Designing an antibody Fv against a Sphingomonas RelE/ParE family toxin

The target is a type II toxin-antitoxin system RelE/ParE family toxin from Sphingomonas, possibly one domain of it: MKDIRWAKLATDDVEAIERWYRGVDQELAAKMLDRIVSSTRLLSDHALAGPIELYGTRRKRRVAGTPYNLFYRVTGDHVRVLRVLHHAQDQSRR

The starting Fv, numbered sequentially along each chain, is: VH: EVQLLESGGGLEQPGGSLRLSCVVSGFTFDRPFMNWVRQAPGKGLEWVAIILALIGLAYHADSVKGRFTISRDDSKNTLFLQMNNLRAEDTAVYYCTTHNREDGVSGIIFWGQGTLVTVSS VL: DIVMTQSPLSLPVSPGEPASISCRSTQSDLDDDGLELDWYLQKPGQSPQLLIYLVSKLASGVPDRFSGSGSGTYFTLKISRVEAEDFGVYYCVQNEDPIKTFGQGTKLEIK

Modelled complex:
């Protein structure tokens, strides 16, 4: 298993997502956070399963039950979560 | 105005323990990311630990891993640093730090005044 | 692990003169990462204050005589015209989240 490390921009993304859903429904915000954070555990075990981005060594994986993708990179000893983006946004962030 | 007030520093013997506290006030933003940063007398800055409150993870510098534990109590807006098995090299001013994410700034904006920890026999 | 090396360690400058401080890292994993380089100023007897974040962005209230640049493993802070309030110790910080790495500091001092 690899350690999970969160880039600052990825933690910013999660905070923005939580803030957005909290304005709608606090229980939904908690559920979205739980799904996002829990999906990173799958990266600890199965980091190489996500497809590589067109222009780099980044990998992408959908967070099950949400409209979000995790963008991450794998090193020898850890997985670095780089971004958490709505799937409609990920094409404009290249 | 965001204000950070550290307390709990003092003189301790090697092998002893201290618990630092940092009370945050003037908070208009929710669940900021918080750090401890230290500065030994006459030396530079050294990062000690971070807590990622929304994600529920904490990370510690290798120099303190296994001895220090960062934590927070959201009901009291208080950040803690539990320091066990203290060594002379832990002598420093300890700063509580955070940043405001409302304006998109990613750096550490808010620093406390620091609390001095001295470890000597 | 990443080591941040600042140069020079001491920089004597007269008010009104320009100043330039460099920061070099031993490693970059950052060809398309969000690794963030910040600059802080610590004046005597004060807590550090943020000057520059994301390599080149000025923090709120920081005058435009300050600028930051760089990429990869080499970064520079410049002051176009040093003022009395600018003296103190400057630190670069490389954010490999969650880990932060500080340079050893550059003392900007009156000549």
């Amino acid at each position: 298993m690899k350690d999970i490390r969160w880039a600052k921009l990825a933690t910013d993304d999660v905070e923005a997502i939580e803030r957005w859903y909290r304005g709608v429904d606090q229980e939904l915000a908690a559920k979205m956070l739980d799904r996002i954070v829990s999906s990173t555990r799958l990266l600890s075990d199965h980091a190489l399963a996500g497809p590589i981005e067109l222009y780099g060594t980044r990998r992408k994986r959908r967070v099950a039950g949400t409209p979000y993708n995790l963008f991450y990179r794998v090193t020898g000893d850890h997985v670095r979560v780089l971004r958490v983006l709505h799937h409609a946004q990920d094409q404009s962030r290249r | 105005e965001v204000q950070l007030l550290e307390s709990g520093g003092g003189l301790e013997q090697p092998g002893g323990s201290l618990r630092l506290s940092c009370v945050v006030s003037g908070f208009t933003f929710d669940r900021p990311f918080m750090n401890w940063v230290r500065q030994a007398p006459g030396k530079g800055l050294e990062w000690v630990a971070i807590i990622l409150a929304l994600i529920g993870l904490a990370y510690h510098a290798d120099s303190v891993k296994g001895r220090f534990t960062i934590s927070r109590d959201d009901s009291k807006n208080t950040l803690f640093l539990q320091m066990n098995n203290l060594r002379a090299e832990d002598t420093a001013v300890y700063y509580c730090t955070t940043h405001n994410r409302e304006d998109g700034v990613s750096g550490i904006i808010f620093w406390g005044q620091g609390t001095l920890v001295t470890v000597s026999s | 692990d990443i080591v941040m090396t600042q140069s020079p360690l001491s920089l004597p400058v007269s008010p009104g003169e320009p100043a330039s401080i460099s920061c070099r890292s031993t490693q970059s994993d950052l060809d398309d990462d969000g690794l963030e380089l910040d600059w802080y100023l610590q004046k005597p007897g004060q807590s550090p204050q943020l000057l520059i974040y994301l390599v080149s962005k000025l923090a709120s209230g920081v005058p435009d005589r300050f600028s930051g640049s760089g990429s990869g493993t080499y970064f520079t802070l410049k002051i176009s015209r040093v003022e009395a309030e600018d003296f103190g110790v400057y630190y670069c910080v490389q954010n490999e989240d969650p880990i932060k790495t500080f340079g050893q500091g550059t003392k900007l001092e009156i000549k």

All structures and binding effects described here are computed estimates that have not been tested by experiment.

The first trial makes the substitution heavy F33Y, which is expected to enhance affinity. In the starting design, heavy F33 in CDR-H1 rests against T11 on a target helix. Tyrosine keeps that contact, and light I99 now also meets target R5. The only chemical difference is a hydroxyl on the ring, which plausibly suits a polar neighbor such as threonine, although no hydrogen bond between them appears in this model. Heavy Y33 is carried forward.

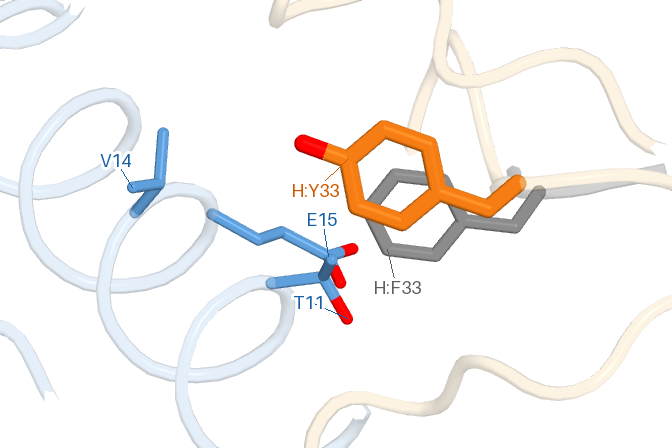
Heavy F33Y is shown beside target T11, V14 and E15, with the old side chain in gray, the new one in orange and target residues in blue. In every panel, a dashed line is a polar contact in that particular model; a bond that most other predictions lack is treated as absent in the text.

The second trial combines heavy L57F with light E36R, and the pair scores above the best design so far. Heavy L57 in CDR-H2 only grazes target W6, whereas phenylalanine lies against target I4, W6 and R41. A broad, flat ring seems well suited to this patch, where even the arginine offers a long hydrocarbon stem. In CDR-L1, light R36 touches target K8 as the glutamate did, despite the reversed charge.

The binder also shifts on the target. Light D33 gains a contact with target A7, a hydrogen bond to the backbone of target K8 and a salt bridge with target R80, while light E96 loses its own bridge to that arginine. With two substitutions and a changed pose, neither can take the credit alone. Both are kept.

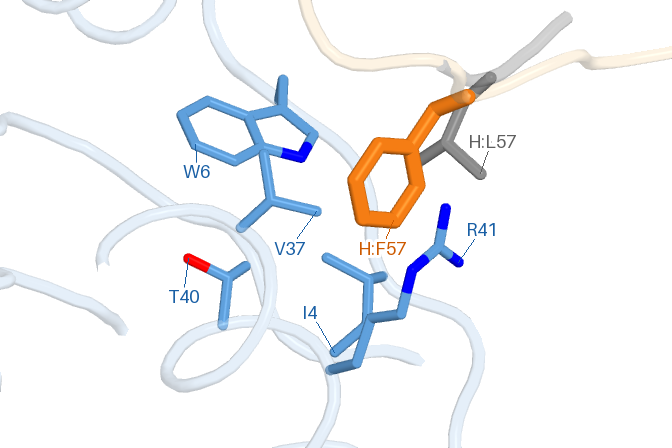
Heavy L57F is shown with target I4, W6, V37, T40 and R41.

In the third trial, heavy Y59F and heavy S106N together are strongly disfavored by the calculation. Heavy Y59 in CDR-H2 packs against target I4 and R5 and hydrogen-bonds to the backbone of I4, while heavy S106 in CDR-H3 just brushes target K8. The variant cannot be placed reliably on the target, so there are no new contacts to inspect. Phenylalanine lacks the tyrosine hydroxyl, which makes a lost hydrogen bond a reasonable suspect, but the asparagine could also be responsible. Neither substitution is kept.

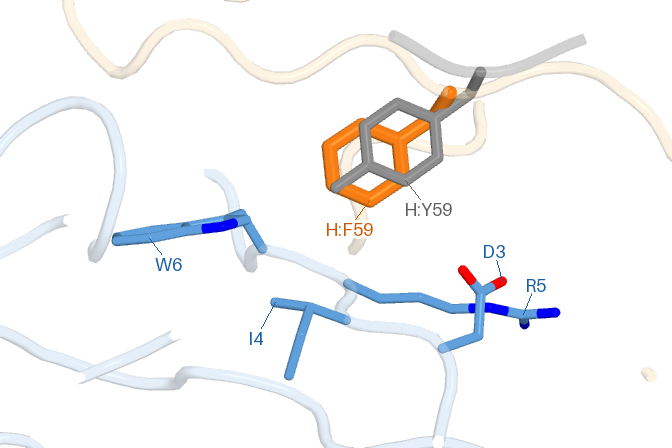
Heavy Y59F is shown with target D3, I4, R5 and W6.

The fourth trial, heavy Y33F, is expected to reduce affinity. In the best design so far, heavy Y33 both packs against target T11 and hydrogen-bonds to it. Phenylalanine cannot form that bond and only skims target T11 and E15, and light D33 loses its hold on target A7 and the K8 backbone. Tyrosine has now been preferred in two different backgrounds, which suggests that the hydroxyl helps seat the ring on this polar stretch of helix. Heavy Y33 stays.

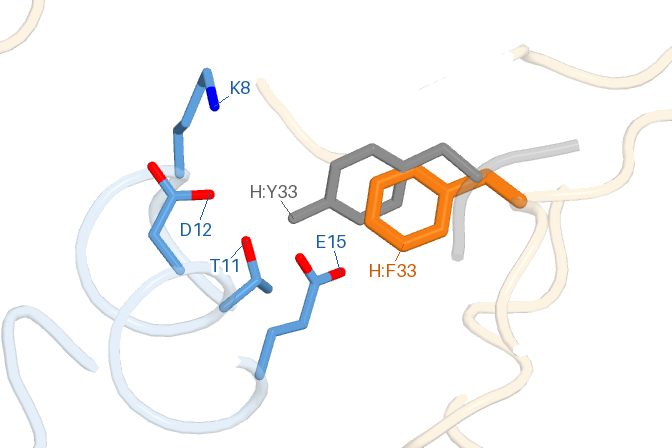
Heavy Y33F is shown with target K8, T11, D12 and E15.

Heavy I55M, the fifth trial, scores below the best design so far. The isoleucine, in CDR-H2, sits on a hydrophobic surface formed by target W6, V14 and V37. Methionine keeps all three contacts and reaches target T11 too, but light D33 loses target A7 and its salt bridge with target R80. The longer, more flexible side chain may fit less snugly and nudge the rest of the binder. Touching more residues does not by itself make a better design, and the isoleucine is retained.

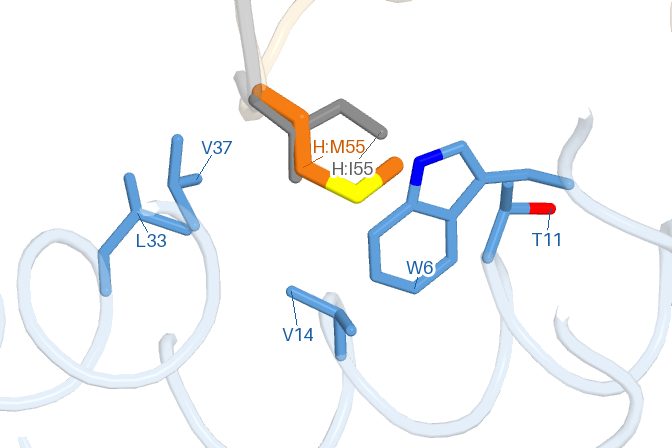
Heavy I55M is shown with target W6, T11, V14, L33 and V37.

The sixth trial makes light D32E, with no appreciable change in predicted affinity. Either acid at this CDR-L1 position forms a salt bridge with target R73 and lies against target L82. A flexible arginine partner can probably accommodate the extra methylene. With nothing gained, light D32 remains.

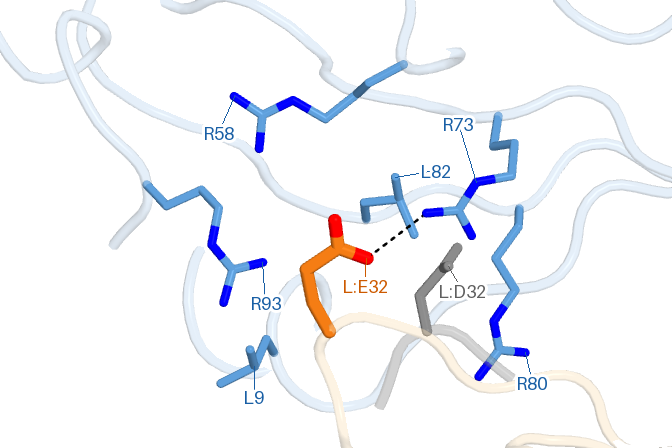
Light D32E is shown with target L9, R58, R73, R80, L82 and R93.

Heavy R101G, in the seventh trial, scores about level with the best design so far. This CDR-H3 arginine forms salt bridges with target D12 and E15 but also sits near the like charge of target K8. Glycine gives all of this up and makes only faint contact with target R19. Light D33 also loses contacts. In exchange, light R36 pairs with target D12, heavy Y33 meets target E15, and the backbone of heavy G56 hydrogen-bonds to target R41. These gains and the relief of repulsion may offset the losses. The substitution is not adopted.

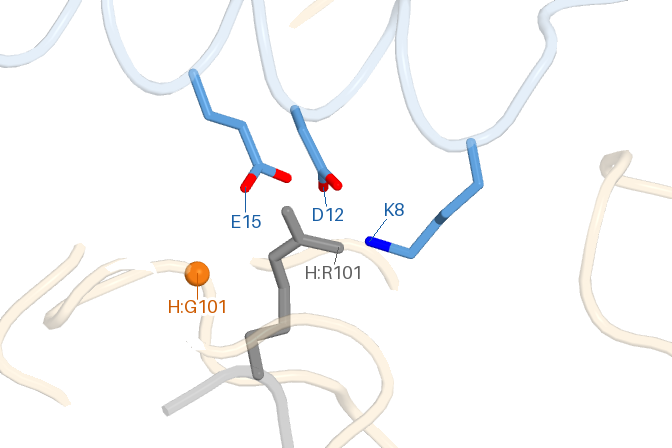
Heavy R101G is shown with target K8, D12 and E15.

The eighth trial pairs heavy P32T with heavy L52A, and affinity is expected to fall sharply. Heavy P32 in CDR-H1 has no consistent contact with the target, while heavy L52 in CDR-H2 packs against target W6. The variant yields no trustworthy binding arrangement. Alanine might leave a gap beside the tryptophan, and removing proline might loosen CDR-H1, but the trial cannot separate these possibilities. Both substitutions are dropped.

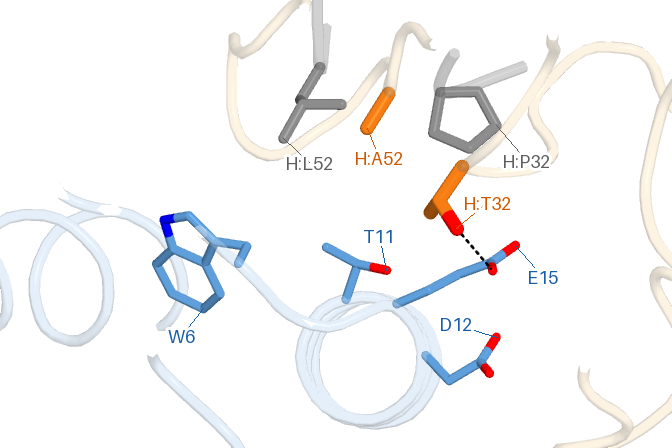
Heavy L52A and heavy P32T are shown with target W6, T11, D12 and E15.

In the ninth trial, light E96R scores far below the best design so far. The glutamate, in CDR-L3, makes only marginal contact with target R80. Arginine presses against that residue and brings two positive charges together, while light R36 ends up near the positive charge of target K8. Repulsion is the likely explanation. A position that makes little contact can still be very sensitive to what replaces it, and light E96 is kept.

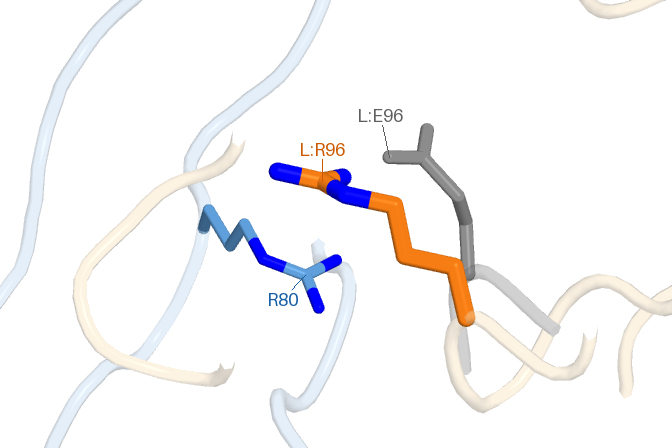
Light E96R is shown with target R80.

The tenth trial introduces heavy Y59D and light P98D, a combination disfavored by the calculation. Aspartate at heavy 59 loses the hydrogen bond to the target I4 backbone and hardly reaches target I4 or R5. In CDR-L3, light D98 keeps the proline's contact with target R5 and adds a backbone-to-backbone hydrogen bond with target W6. Elsewhere, contacts rearrange much as they do with heavy R101G. Losing the tyrosine may outweigh the new bond, though the individual effects are unknown. Neither substitution goes forward.

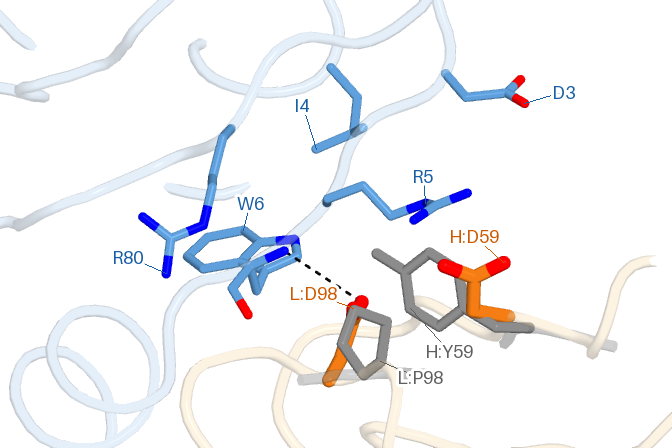
Heavy Y59D and light P98D are shown with target D3, I4, R5, W6 and R80.

Heavy Y33L and heavy I55N make up the eleventh trial and are expected to reduce affinity greatly. Leucine cannot supply the tyrosine's hydrogen bond to target T11, and asparagine puts a polar amide where isoleucine covered target W6, V14 and V37. The model finds no dependable placement for this variant. Either substitution could be harmful, since the fourth and fifth trials show that both positions are sensitive to milder changes. Both are set aside.

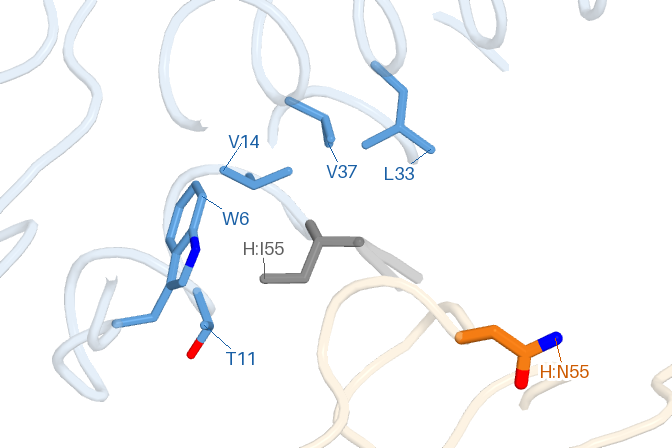
Heavy I55N is shown with target W6, T11, V14, L33 and V37, with the variant laid onto the earlier design's pose.

The twelfth trial, heavy Y59R, is strongly disfavored by the calculation. The tyrosine's packing and backbone hydrogen bond give way to a complex too uncertain to interpret. Arginine removes the ring and may also be repelled by target R5. This time the effect belongs to heavy 59 alone. Together with the trials containing phenylalanine and aspartate, it suggests that the ring and hydroxyl work as a unit against the target strand. Heavy Y59 stays.

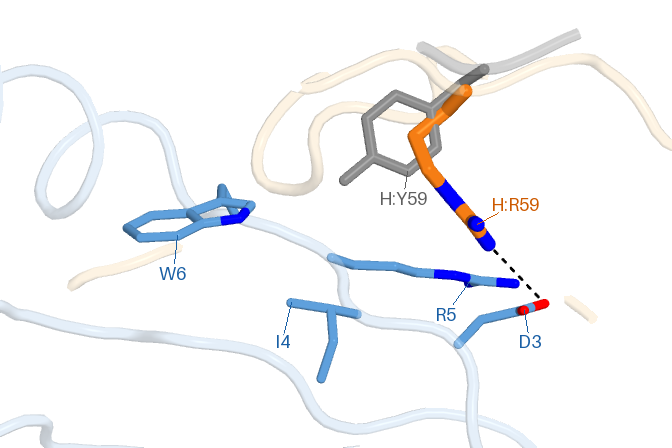
Heavy Y59R is shown with target D3, I4, R5 and W6.

Light P98V, the thirteenth trial, is favored by the calculation. Proline at this CDR-L3 position lies against target R5, whereas valine packs on target W6, the tryptophan already engaged by CDR-H2. A small branched hydrophobic side chain plausibly suits that ring, and removing proline may let the loop settle differently. Heavy Y33 gains contact with target E15, heavy H99 hydrogen-bonds to the same glutamate, and the heavy G56 backbone bonds to target R41. The gain comes despite heavy R101 losing its bridge to target D12 and light D33 losing target A7 and the K8 backbone. Light V98 is carried forward.

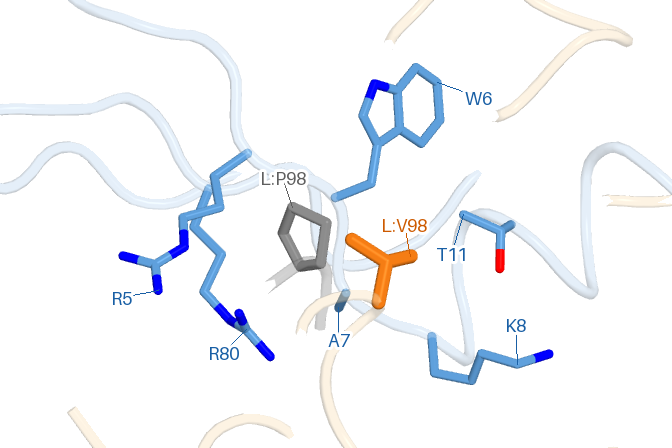
Light P98V is shown with target R5, W6, A7, K8, T11 and R80.

The fourteenth trial joins light D31L and light I99N, leaving predicted affinity essentially unchanged. Light D31 in CDR-L1 forms salt bridges with target R73 and R80 and touches target L82. Leucine trades the bridges for packing against target L9, L82 and R83. In CDR-L3, asparagine keeps only a trace of the isoleucine's contact with target R5, while light V98 gains a backbone hydrogen bond with target W6. Hydrophobic contact may compensate for lost charge pairing here, or the two substitutions may cancel. Neither is adopted.

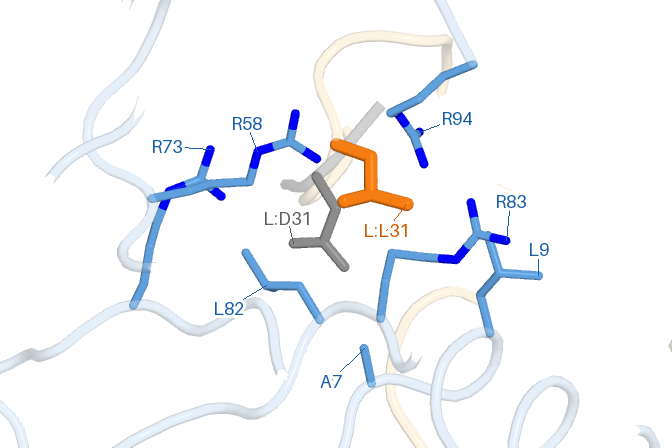
Light D31L is shown with target A7, L9, R58, R73, L82, R83 and R94.

In the fifteenth trial, heavy L52F is expected to reduce affinity by a wide margin. Leucine rests on target W6, but phenylalanine lies against target T11 and V14 instead. Its neighbors move as well: heavy F57 loses target I4, heavy G56 loses its bond to target R41, and heavy Y33 exchanges target E15 for contact with K8 and a hydrogen bond to T11. The ring appears too bulky for this spot and seems to displace CDR-H2. The variant containing alanine also fared badly, which is consistent with a need for intermediate size. Heavy L52 remains.

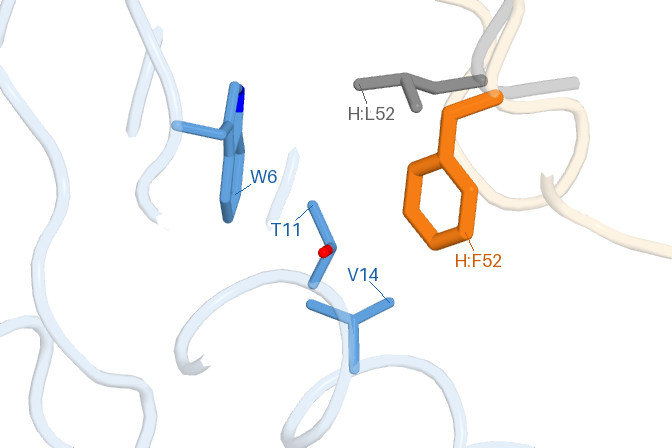
Heavy L52F is shown with target W6, T11 and V14.

The sixteenth trial makes light R36W, which scores below the best design so far. By now light R36 packs against target L9 and forms a salt bridge with target D12, although it lies near target K8. Tryptophan touches target K8 and L9 without the repulsion, and light E96 regains its bridge to target R80, but the pairing with target D12 is gone. That pairing seems to be worth more than the aromatic contact, and the arginine is kept.

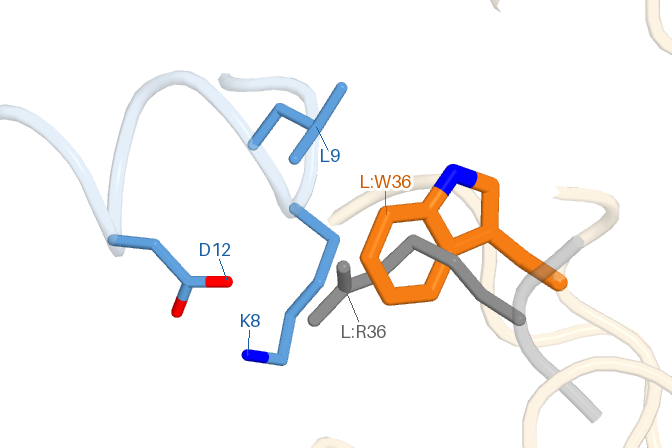
Light R36W is shown with target K8, L9 and D12.

Heavy E102Q, in the seventeenth trial, is neither favored nor disfavored by the calculation. The CDR-H3 glutamate forms salt bridges with target R19 and R22, whereas neutral glutamine only brushes R19. Heavy L52 picks up a contact with target T11. The contacts do not fully explain the tie, though salt bridges exposed to water often contribute little. Heavy E102 is left in place.

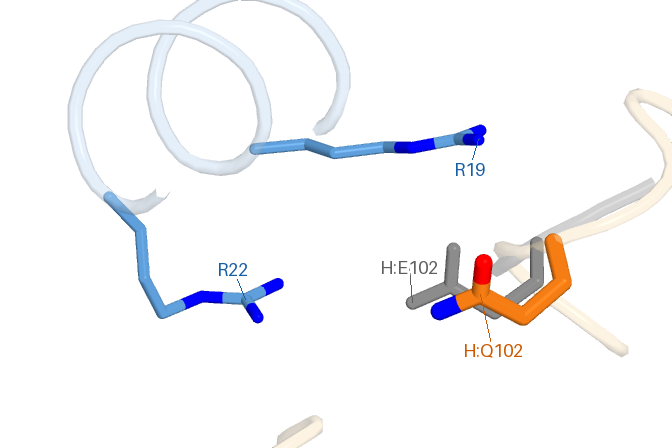
Heavy E102Q is shown with target R19 and R22.

The eighteenth trial, heavy D30K, is expected to reduce affinity. The aspartate in CDR-H1 lightly touches target R22, and lysine makes no lasting contact at all. Heavy H99 loses its hydrogen bond to target E15, and heavy R101 swings from a salt bridge with target E18 to one with D12, near K8. A positive charge near target R22 may be unwelcome, with the effect spreading to CDR-H3. The substitution is not kept.

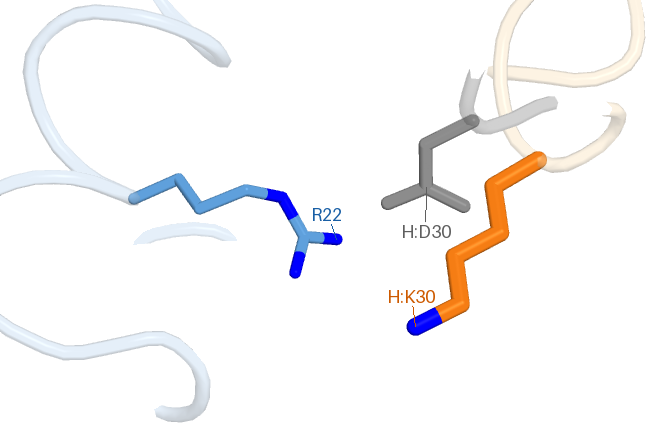
Heavy D30K is shown with target R22.

The best design overall is the one from the thirteenth trial, carrying heavy F33Y, heavy L57F, light E36R and light P98V. It scores far above the starting design, and its modeled interface is of moderate confidence.

Its sequence is: VH: EVQLLESGGGLEQPGGSLRLSCVVSGFTFDRPYMNWVRQAPGKGLEWVAIILALIGFAYHADSVKGRFTISRDDSKNTLFLQMNNLRAEDTAVYYCTTHNREDGVSGIIFWGQGTLVTVSS VL: DIVMTQSPLSLPVSPGEPASISCRSTQSDLDDDGLRLDWYLQKPGQSPQLLIYLVSKLASGVPDRFSGSGSGTYFTLKISRVEAEDFGVYYCVQNEDVIKTFGQGTKLEIK

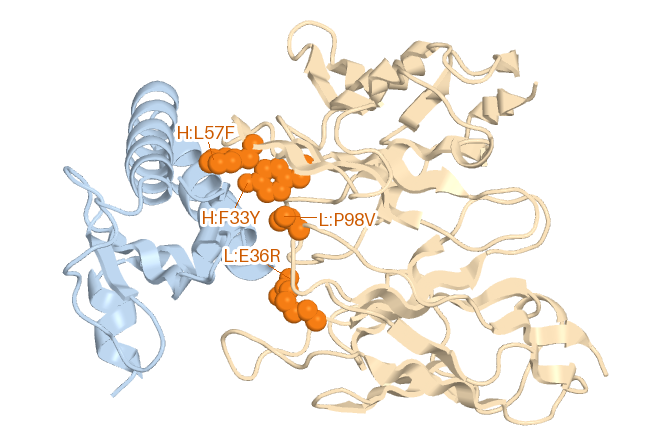
The whole final complex is shown with the target in pale blue, the binder in pale orange and the side chains that differ from the start as orange spheres.

The predictions favor a binder that closely covers target W6 and the neighboring I4 and V37. That means leucine at heavy 52, isoleucine at heavy 55 and valine at light 98, with phenylalanine at heavy 57, whose benefit was never tested alone. They also favor two tyrosines: heavy Y59, bonding to the backbone of target I4, and heavy Y33, lying against target T11 and E15.

Around this core, the predictions favor arginine over tryptophan at light 36, facing target D12, and acids over bases at light 96 and heavy 30, near target R80 and R22. Individual salt bridges appear less important, since those of heavy R101, heavy E102 and, in a paired trial, light D31 can be lost with little predicted cost. The changes to avoid are extra bulk or length at heavy 52 and 55, replacement of either tyrosine, and new positive charges beside the target's arginines.